# Nanobody variants against a Nocardia immunity protein

The target was a contact-dependent growth inhibition system immunity protein from Nocardia, possibly a single domain of it.

Target sequence: MLESDASIEQLEGRWPESDPDASRLIRVVHGLRRLPISALTAEDLRILLGQREAVSAVLPRALDLIDADPLTSGDMYPGDLLVVVLRLGEAGALNSKDIDRLRVAIERIRQIDDGSVVGEIWERAASLGIA

Starting nanobody (VHH): EVQLVESGGGLVQPGGSLRLSCAASGFTHRLYFRAWFRQAPGKEREFVAESYNDRIKNYGASVVGRFTMSRDDSKNTVYLQMNSLRAEDTAVYYCAAATYVTASDDLDYWGQGTLVTVSS

The site comprised two helical stretches of the target, Arg24 to Leu32 and Glu43 to Ile47, and nearby loops bearing Leu35, Asp75 and Met76. It mixed charged side chains with hydrophobic ones, and all three of the binder's CDR loops reached it. Numbering is sequential along each chain, not by an antibody scheme. All structures and effects on binding were computed, not measured.

## 1. Tyrosine 32 to histidine, phenylalanine 33 to tyrosine, tyrosine 100 to valine

In CDR1, Tyr32 lay against target Asp75 and hydrogen-bonded to it, while Phe33 rested on target Arg24. In CDR3, Tyr100 touched target Met76.

The variant ranked better and became the parent sequence. His32 and Tyr33 kept their predecessors' contacts, and Val100 reached both Asp75 and Met76. Smaller side chains may have fitted this loop more easily, but no single mutation could be credited.

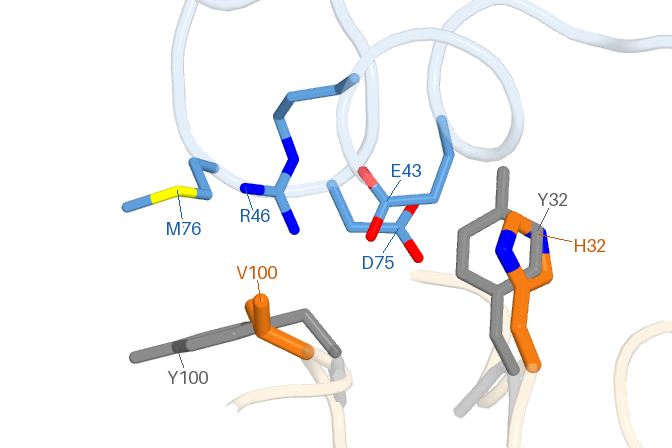
Tyrosine 100 to valine and tyrosine 32 to histidine, with old side chains in gray, new ones in orange, and target Glu43, Arg46, Asp75 and Met76 in blue. Only one of the repeated predictions is pictured each time, with dashes for its possible hydrogen bonds; a bond that most other predictions lack is treated as absent in the text.

## 2. Histidine 32 to aspartate

The binder's His32 touched target Asp75 and shared a hydrogen bond with it.

Predicted binding was essentially unchanged, and histidine stayed. Asp32 put a negative charge beside Asp75, and binder Leu107 lost contact with target Arg24. Tolerance of this pairing suggested that the hydrogen bond contributed little, or that water screened the repulsion.

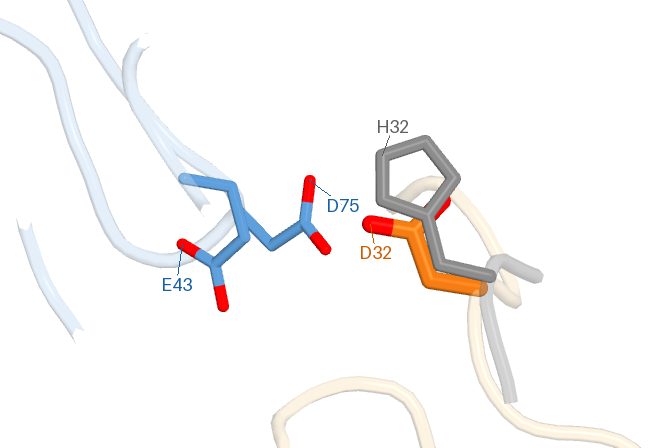
Histidine 32 to aspartate, with target Glu43 and Asp75.

## 3. Tyrosine 52 to leucine

Tyr52 in CDR2 lay against target Val28, Leu32 and Ile47 and hydrogen-bonded to Asp44.

The modelled interface deteriorated sharply. The binder could not be placed reliably, so its new contacts were unknown. Leucine is hydrophobic but lacks tyrosine's flat ring and hydroxyl, which probably suited a greasy patch bordered by an acid.

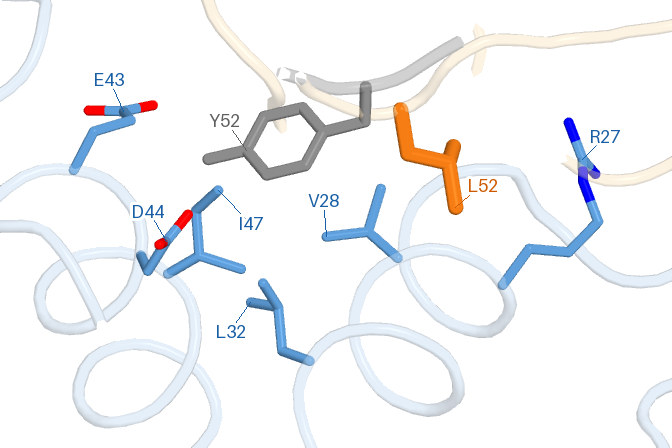
Tyrosine 52 to leucine, with target Val28, Leu32, Asp44 and Ile47.

## 4. Glutamate 50 to lysine

Glu50 in CDR2 leaned on target Arg27 and formed a salt bridge with it.

This variant was expected to be a much weaker binder, and no dependable pose emerged. Reversing the charge presumably turned an attraction to Arg27 into a repulsion.

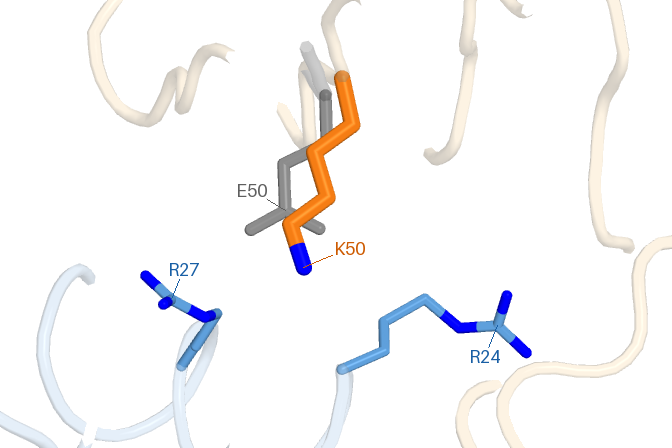
Glutamate 50 to lysine, with target Arg24 and Arg27.

## 5. Tyrosine 33 to serine, aspartate 106 to asparagine

Both binder residues engaged target Arg24, Tyr33 by packing and Asp106, in CDR3, through a backbone hydrogen bond.

The predicted loss was large, and the binding geometry became uncertain. Serine removed a ring that could support the arginine, while asparagine removed a nearby negative charge. Either or both could have been responsible.

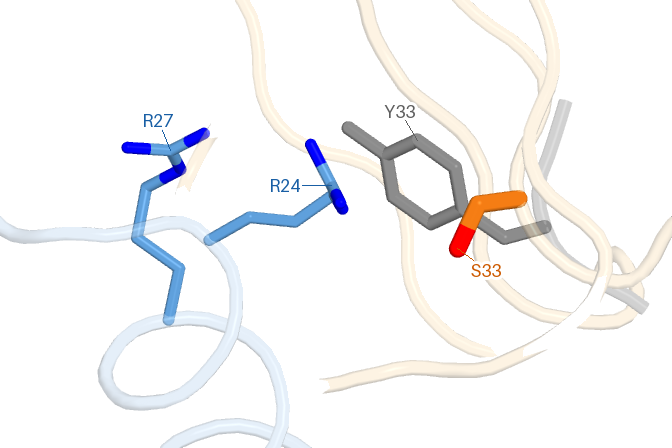
Tyrosine 33 to serine, with target Arg24 and Arg27.

## 6. Tyrosine 33 to arginine, threonine 99 to serine, threonine 102 to asparagine

Binder Tyr33 rested on target Arg24. In CDR3, Thr99 only grazed target Asp75, and Thr102 brushed target Arg24 and Leu25.

The combination ranked far worse and gave no trustworthy pose. A positive charge near the target's Arg24 and Arg27 was a plausible cause, although the threonine mutations could not be excluded.

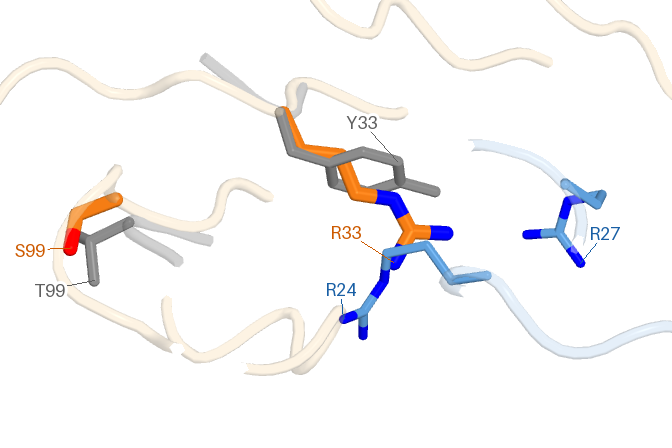
Tyrosine 33 to arginine and threonine 99 to serine, overlaid on the parent's pose beside target Arg24 and Arg27.

## 7. Isoleucine 56 to phenylalanine

Ile56 in CDR2 sat against a target helix at Gly31 and Leu32.

The variant was predicted to bind more weakly. Phe56 kept both contacts and added target Val28, so the contacts did not explain the result. A rigid ring may have matched the helix surface less well than a branched chain.

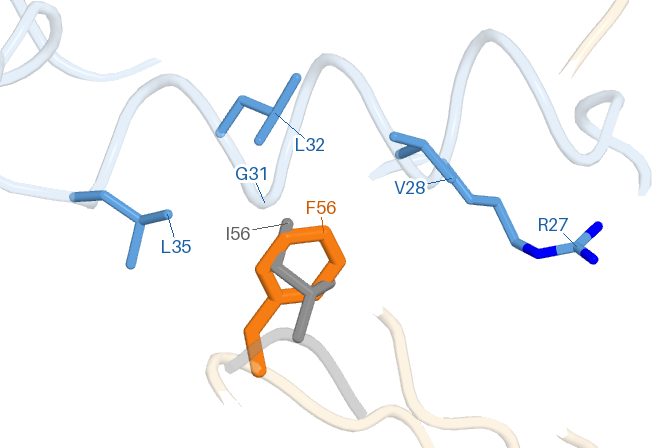
Isoleucine 56 to phenylalanine, with target Val28, Gly31 and Leu32.

## 8. Isoleucine 56 to tyrosine

The parent sequence still had Ile56 on target Gly31 and Leu32.

With tyrosine, the modelled interface deteriorated. Tyr56 touched Gly31 and hydrogen-bonded to the backbone of target Arg27, but lost Leu32. Together with the phenylalanine result, this suggested that aromatic bulk fitted poorly here, even with an added hydrogen bond.

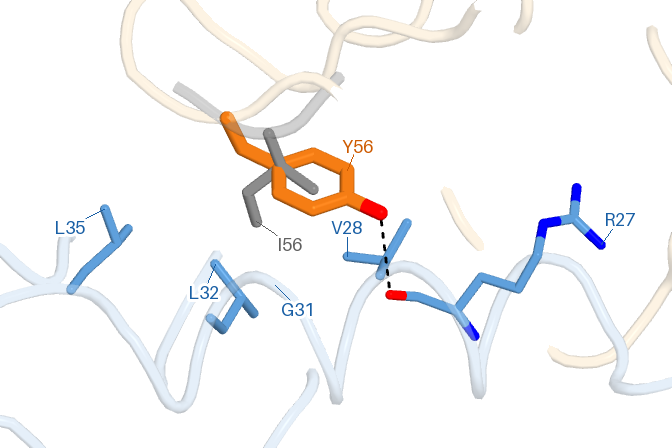
Isoleucine 56 to tyrosine, with target Arg27, Gly31 and Leu32.

## 9. Arginine 30 to lysine, arginine 55 to isoleucine

Arg30 in CDR1 had no persistent target contact. Arg55 in CDR2 touched the target's Leu35, hydrogen-bonded to its Ala39 backbone and formed a salt bridge with its Asp44.

The pair gave a predicted gain and was carried forward. Lys30 made no lasting contact, and Ile55 kept only Leu35. Elsewhere, binder His32 reached target Glu43, and binder Val101 reached target Arg24. A compact hydrophobic contact may have outweighed polar bonds that compete with water, though neither mutation was tested alone.

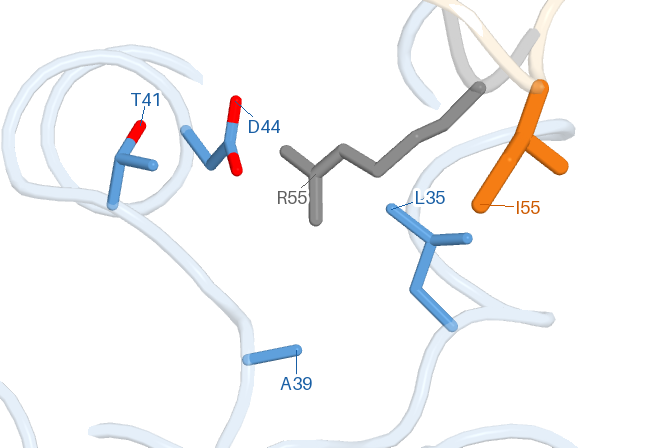
Arginine 55 to isoleucine, with target Leu35, Ala39 and Asp44.

## 10. Tyrosine 33 to serine, tyrosine 52 to tryptophan, asparagine 53 to tyrosine

Binder Tyr33 contacted target Arg24. In CDR2, Tyr52 met target Val28 and Ile47 and hydrogen-bonded to Asp44, while Asn53 skimmed target Leu35.

Predicted binding was far weaker, and the complex could not be modelled with confidence. Larger rings at 52 and 53 may have crowded the helices, but serine 33 had also featured in an earlier large loss.

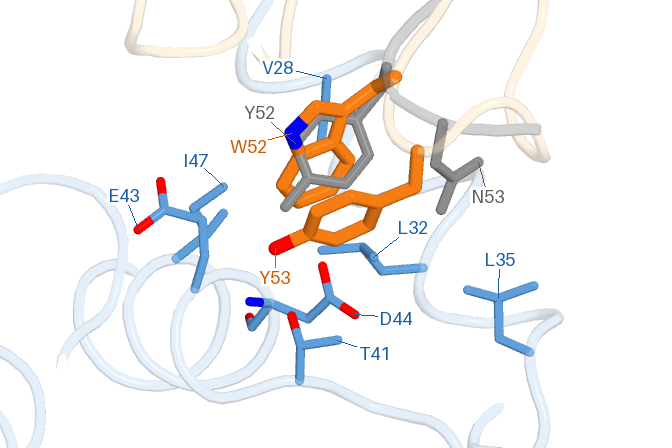
Tyrosine 52 to tryptophan and asparagine 53 to tyrosine, overlaid on the parent's pose beside target Val28, Leu35, Asp44 and Ile47.

## 11. Tyrosine 52 to valine

Binder Tyr52 spanned both target helices, contacting Val28 on one and Asp44 and Ile47 on the other.

Valine ranked far worse, leaving the binder without a reliable placement. As with leucine, an aliphatic side chain apparently could not replace the ring's reach and the hydrogen bond to Asp44.

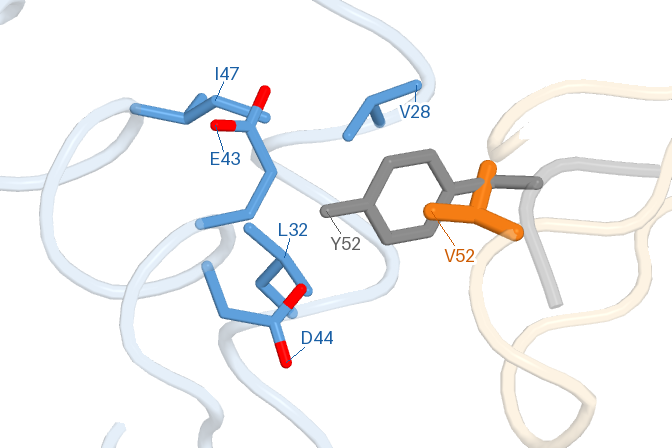
Tyrosine 52 to valine, with target Val28, Asp44 and Ile47.

## 12. Asparagine 53 to isoleucine

The binder's Asn53 made only glancing contact with target Leu35.

A large predicted loss followed. Ile53 merely brushed target Leu35 and Asp44, which did not account for it. Asparagine may have supported the CDR2 turn, since it adopts backbone angles that isoleucine disfavors.

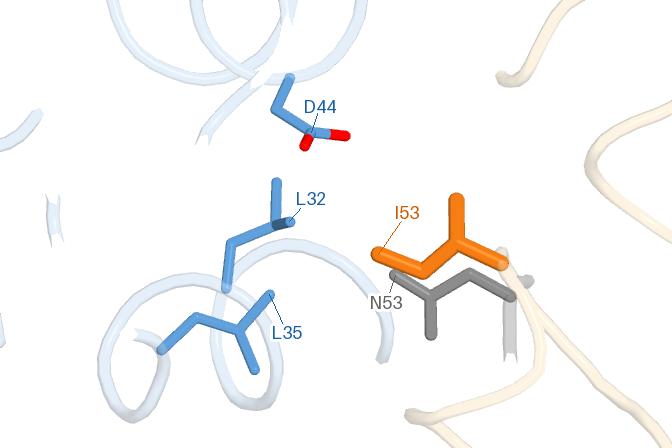
Asparagine 53 to isoleucine, with target Leu32, Leu35 and Asp44.

## 13. Tyrosine 33 to phenylalanine, isoleucine 56 to valine

Binder Tyr33 lay on target Arg24, and binder Ile56 on target Gly31 and Leu32. The mutations removed a hydroxyl and a methyl group, respectively.

The modelled interface deteriorated greatly. Phe33 kept Arg24 and added target Val28, while Val56 lost Leu32, which binder Tyr52 picked up. The contacts gained in variant 9 disappeared. Valine may have been too short, but the missing hydroxyl could also have mattered.

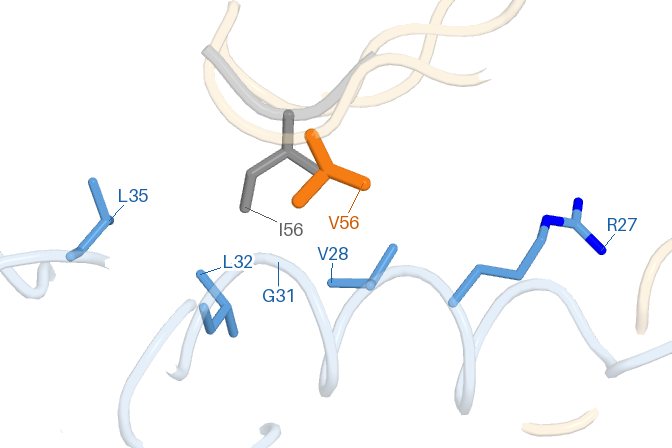
Isoleucine 56 to valine, with target Val28, Gly31 and Leu32.

## 14. Histidine 32 to arginine, isoleucine 55 to arginine

Binder His32 touched target Glu43 and hydrogen-bonded to Asp75, while binder Ile55 rested on target Leu35.

The variant was expected to be a weaker binder. Arg32 touched both acids and formed a salt bridge with Asp75, but binder Val100 lost target Met76. Arg55 met Leu35 without recovering its earlier polar bonds. The result fitted a preference for isoleucine at 55, without isolating it.

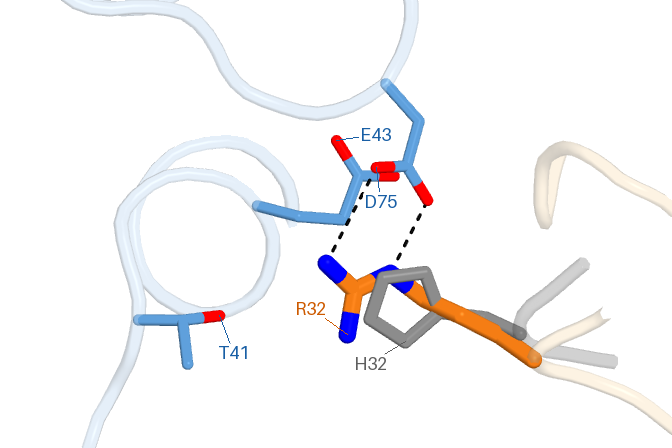
Histidine 32 to arginine, with target Thr41, Glu43 and Asp75.

## 15. Asparagine 58 to arginine

Asn58 in CDR2 scarcely reached target Arg27.

The variant was predicted to bind more tightly and became the parent sequence. Arg58 lay against Arg27 despite their like charges. Arginines can stack, and binder Glu50 may have offset the repulsion.

Shifts elsewhere may also have contributed. Binder His29 gained contact with target Asp75, binder His32 added a backbone hydrogen bond to it, and binder Tyr52 reached target Glu43. In CDR3, Val100 left target Asp75 and Met76, and Val101 left target Arg24.

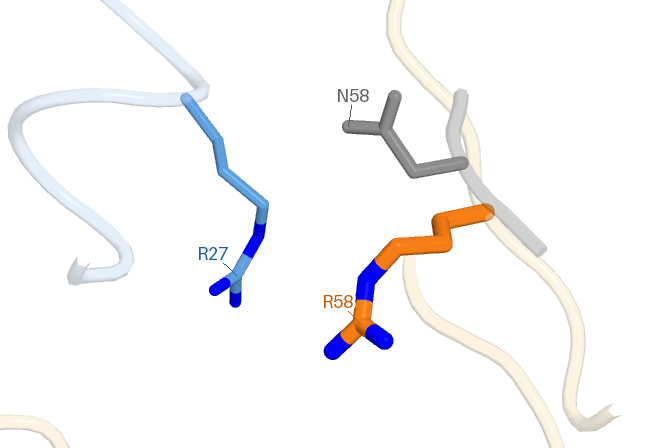
Asparagine 58 to arginine, with target Arg27.

## 16. Leucine 31 to isoleucine

Leu31 in CDR1 lay against target Asp75.

The mutation ranked worse, so leucine stayed. Ile31 made no stable target contact, and binder His32 lost its backbone bond to Asp75. Binder Tyr52 lost target Glu43 and a bond to the Asp44 backbone, while the CDR3 valines regained their former contacts. Branching closer to the backbone may have shifted CDR1 and tilted the binder.

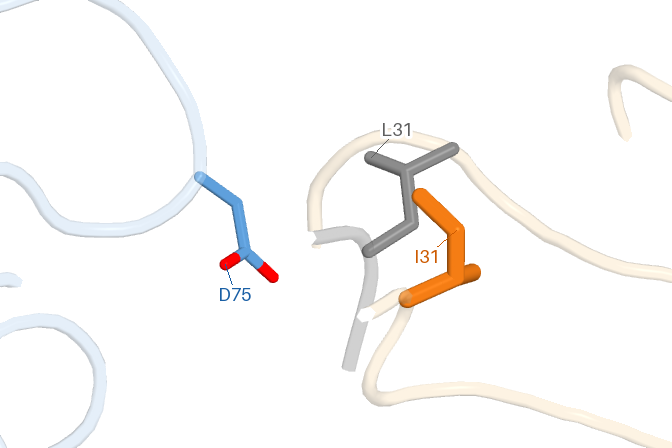
Leucine 31 to isoleucine, with target Asp75.

## The resulting design and what the target favored

Variant 15 was the best overall and ranked far better than the start. It carried the new residues Lys30, His32, Tyr33, Ile55, Arg58 and Val100, and its interface was predicted with confidence.

Final sequence: EVQLVESGGGLVQPGGSLRLSCAASGFTHKLHYRAWFRQAPGKEREFVAESYNDIIKRYGASVVGRFTMSRDDSKNTVYLQMNSLRAEDTAVYYCAAATVVTASDDLDYWGQGTLVTVSS

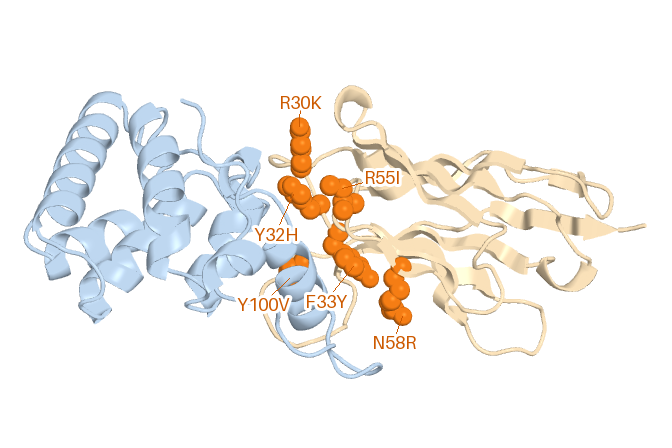
The whole final complex, with the target in pale blue, the binder in pale orange and side chains that differ from the start as orange spheres.

The predictions favored a binder anchored on the target helices by CDR2. That meant tyrosine at 52 for target Val28, Ile47 and Asp44, glutamate at 50 and arginine at 58 for target Arg27, and asparagine at 53. Isoleucine suited 56, against target Gly31 and Leu32, and probably 55, against target Leu35.

Target Arg24 was best met by a ring at 33, probably tyrosine, and by backbone hydrogen bonds from binder Ser104, Asp105 and Asp106. The binder's His29, Leu31 and the more tolerant position 32 covered the target's Asp75 loop. Compact hydrophobic residues completed the final model, with binder Val100 on target Leu25 and Ile47, and binder Val101 on target Met76.

The predictions argued against a positive charge at 50, aliphatic residues at 52, aromatic residues at 56 and isoleucine at 31 or 53. They generally favored side chains of fitting size and shape, and an added hydrogen bond or salt bridge did not ensure a predicted gain.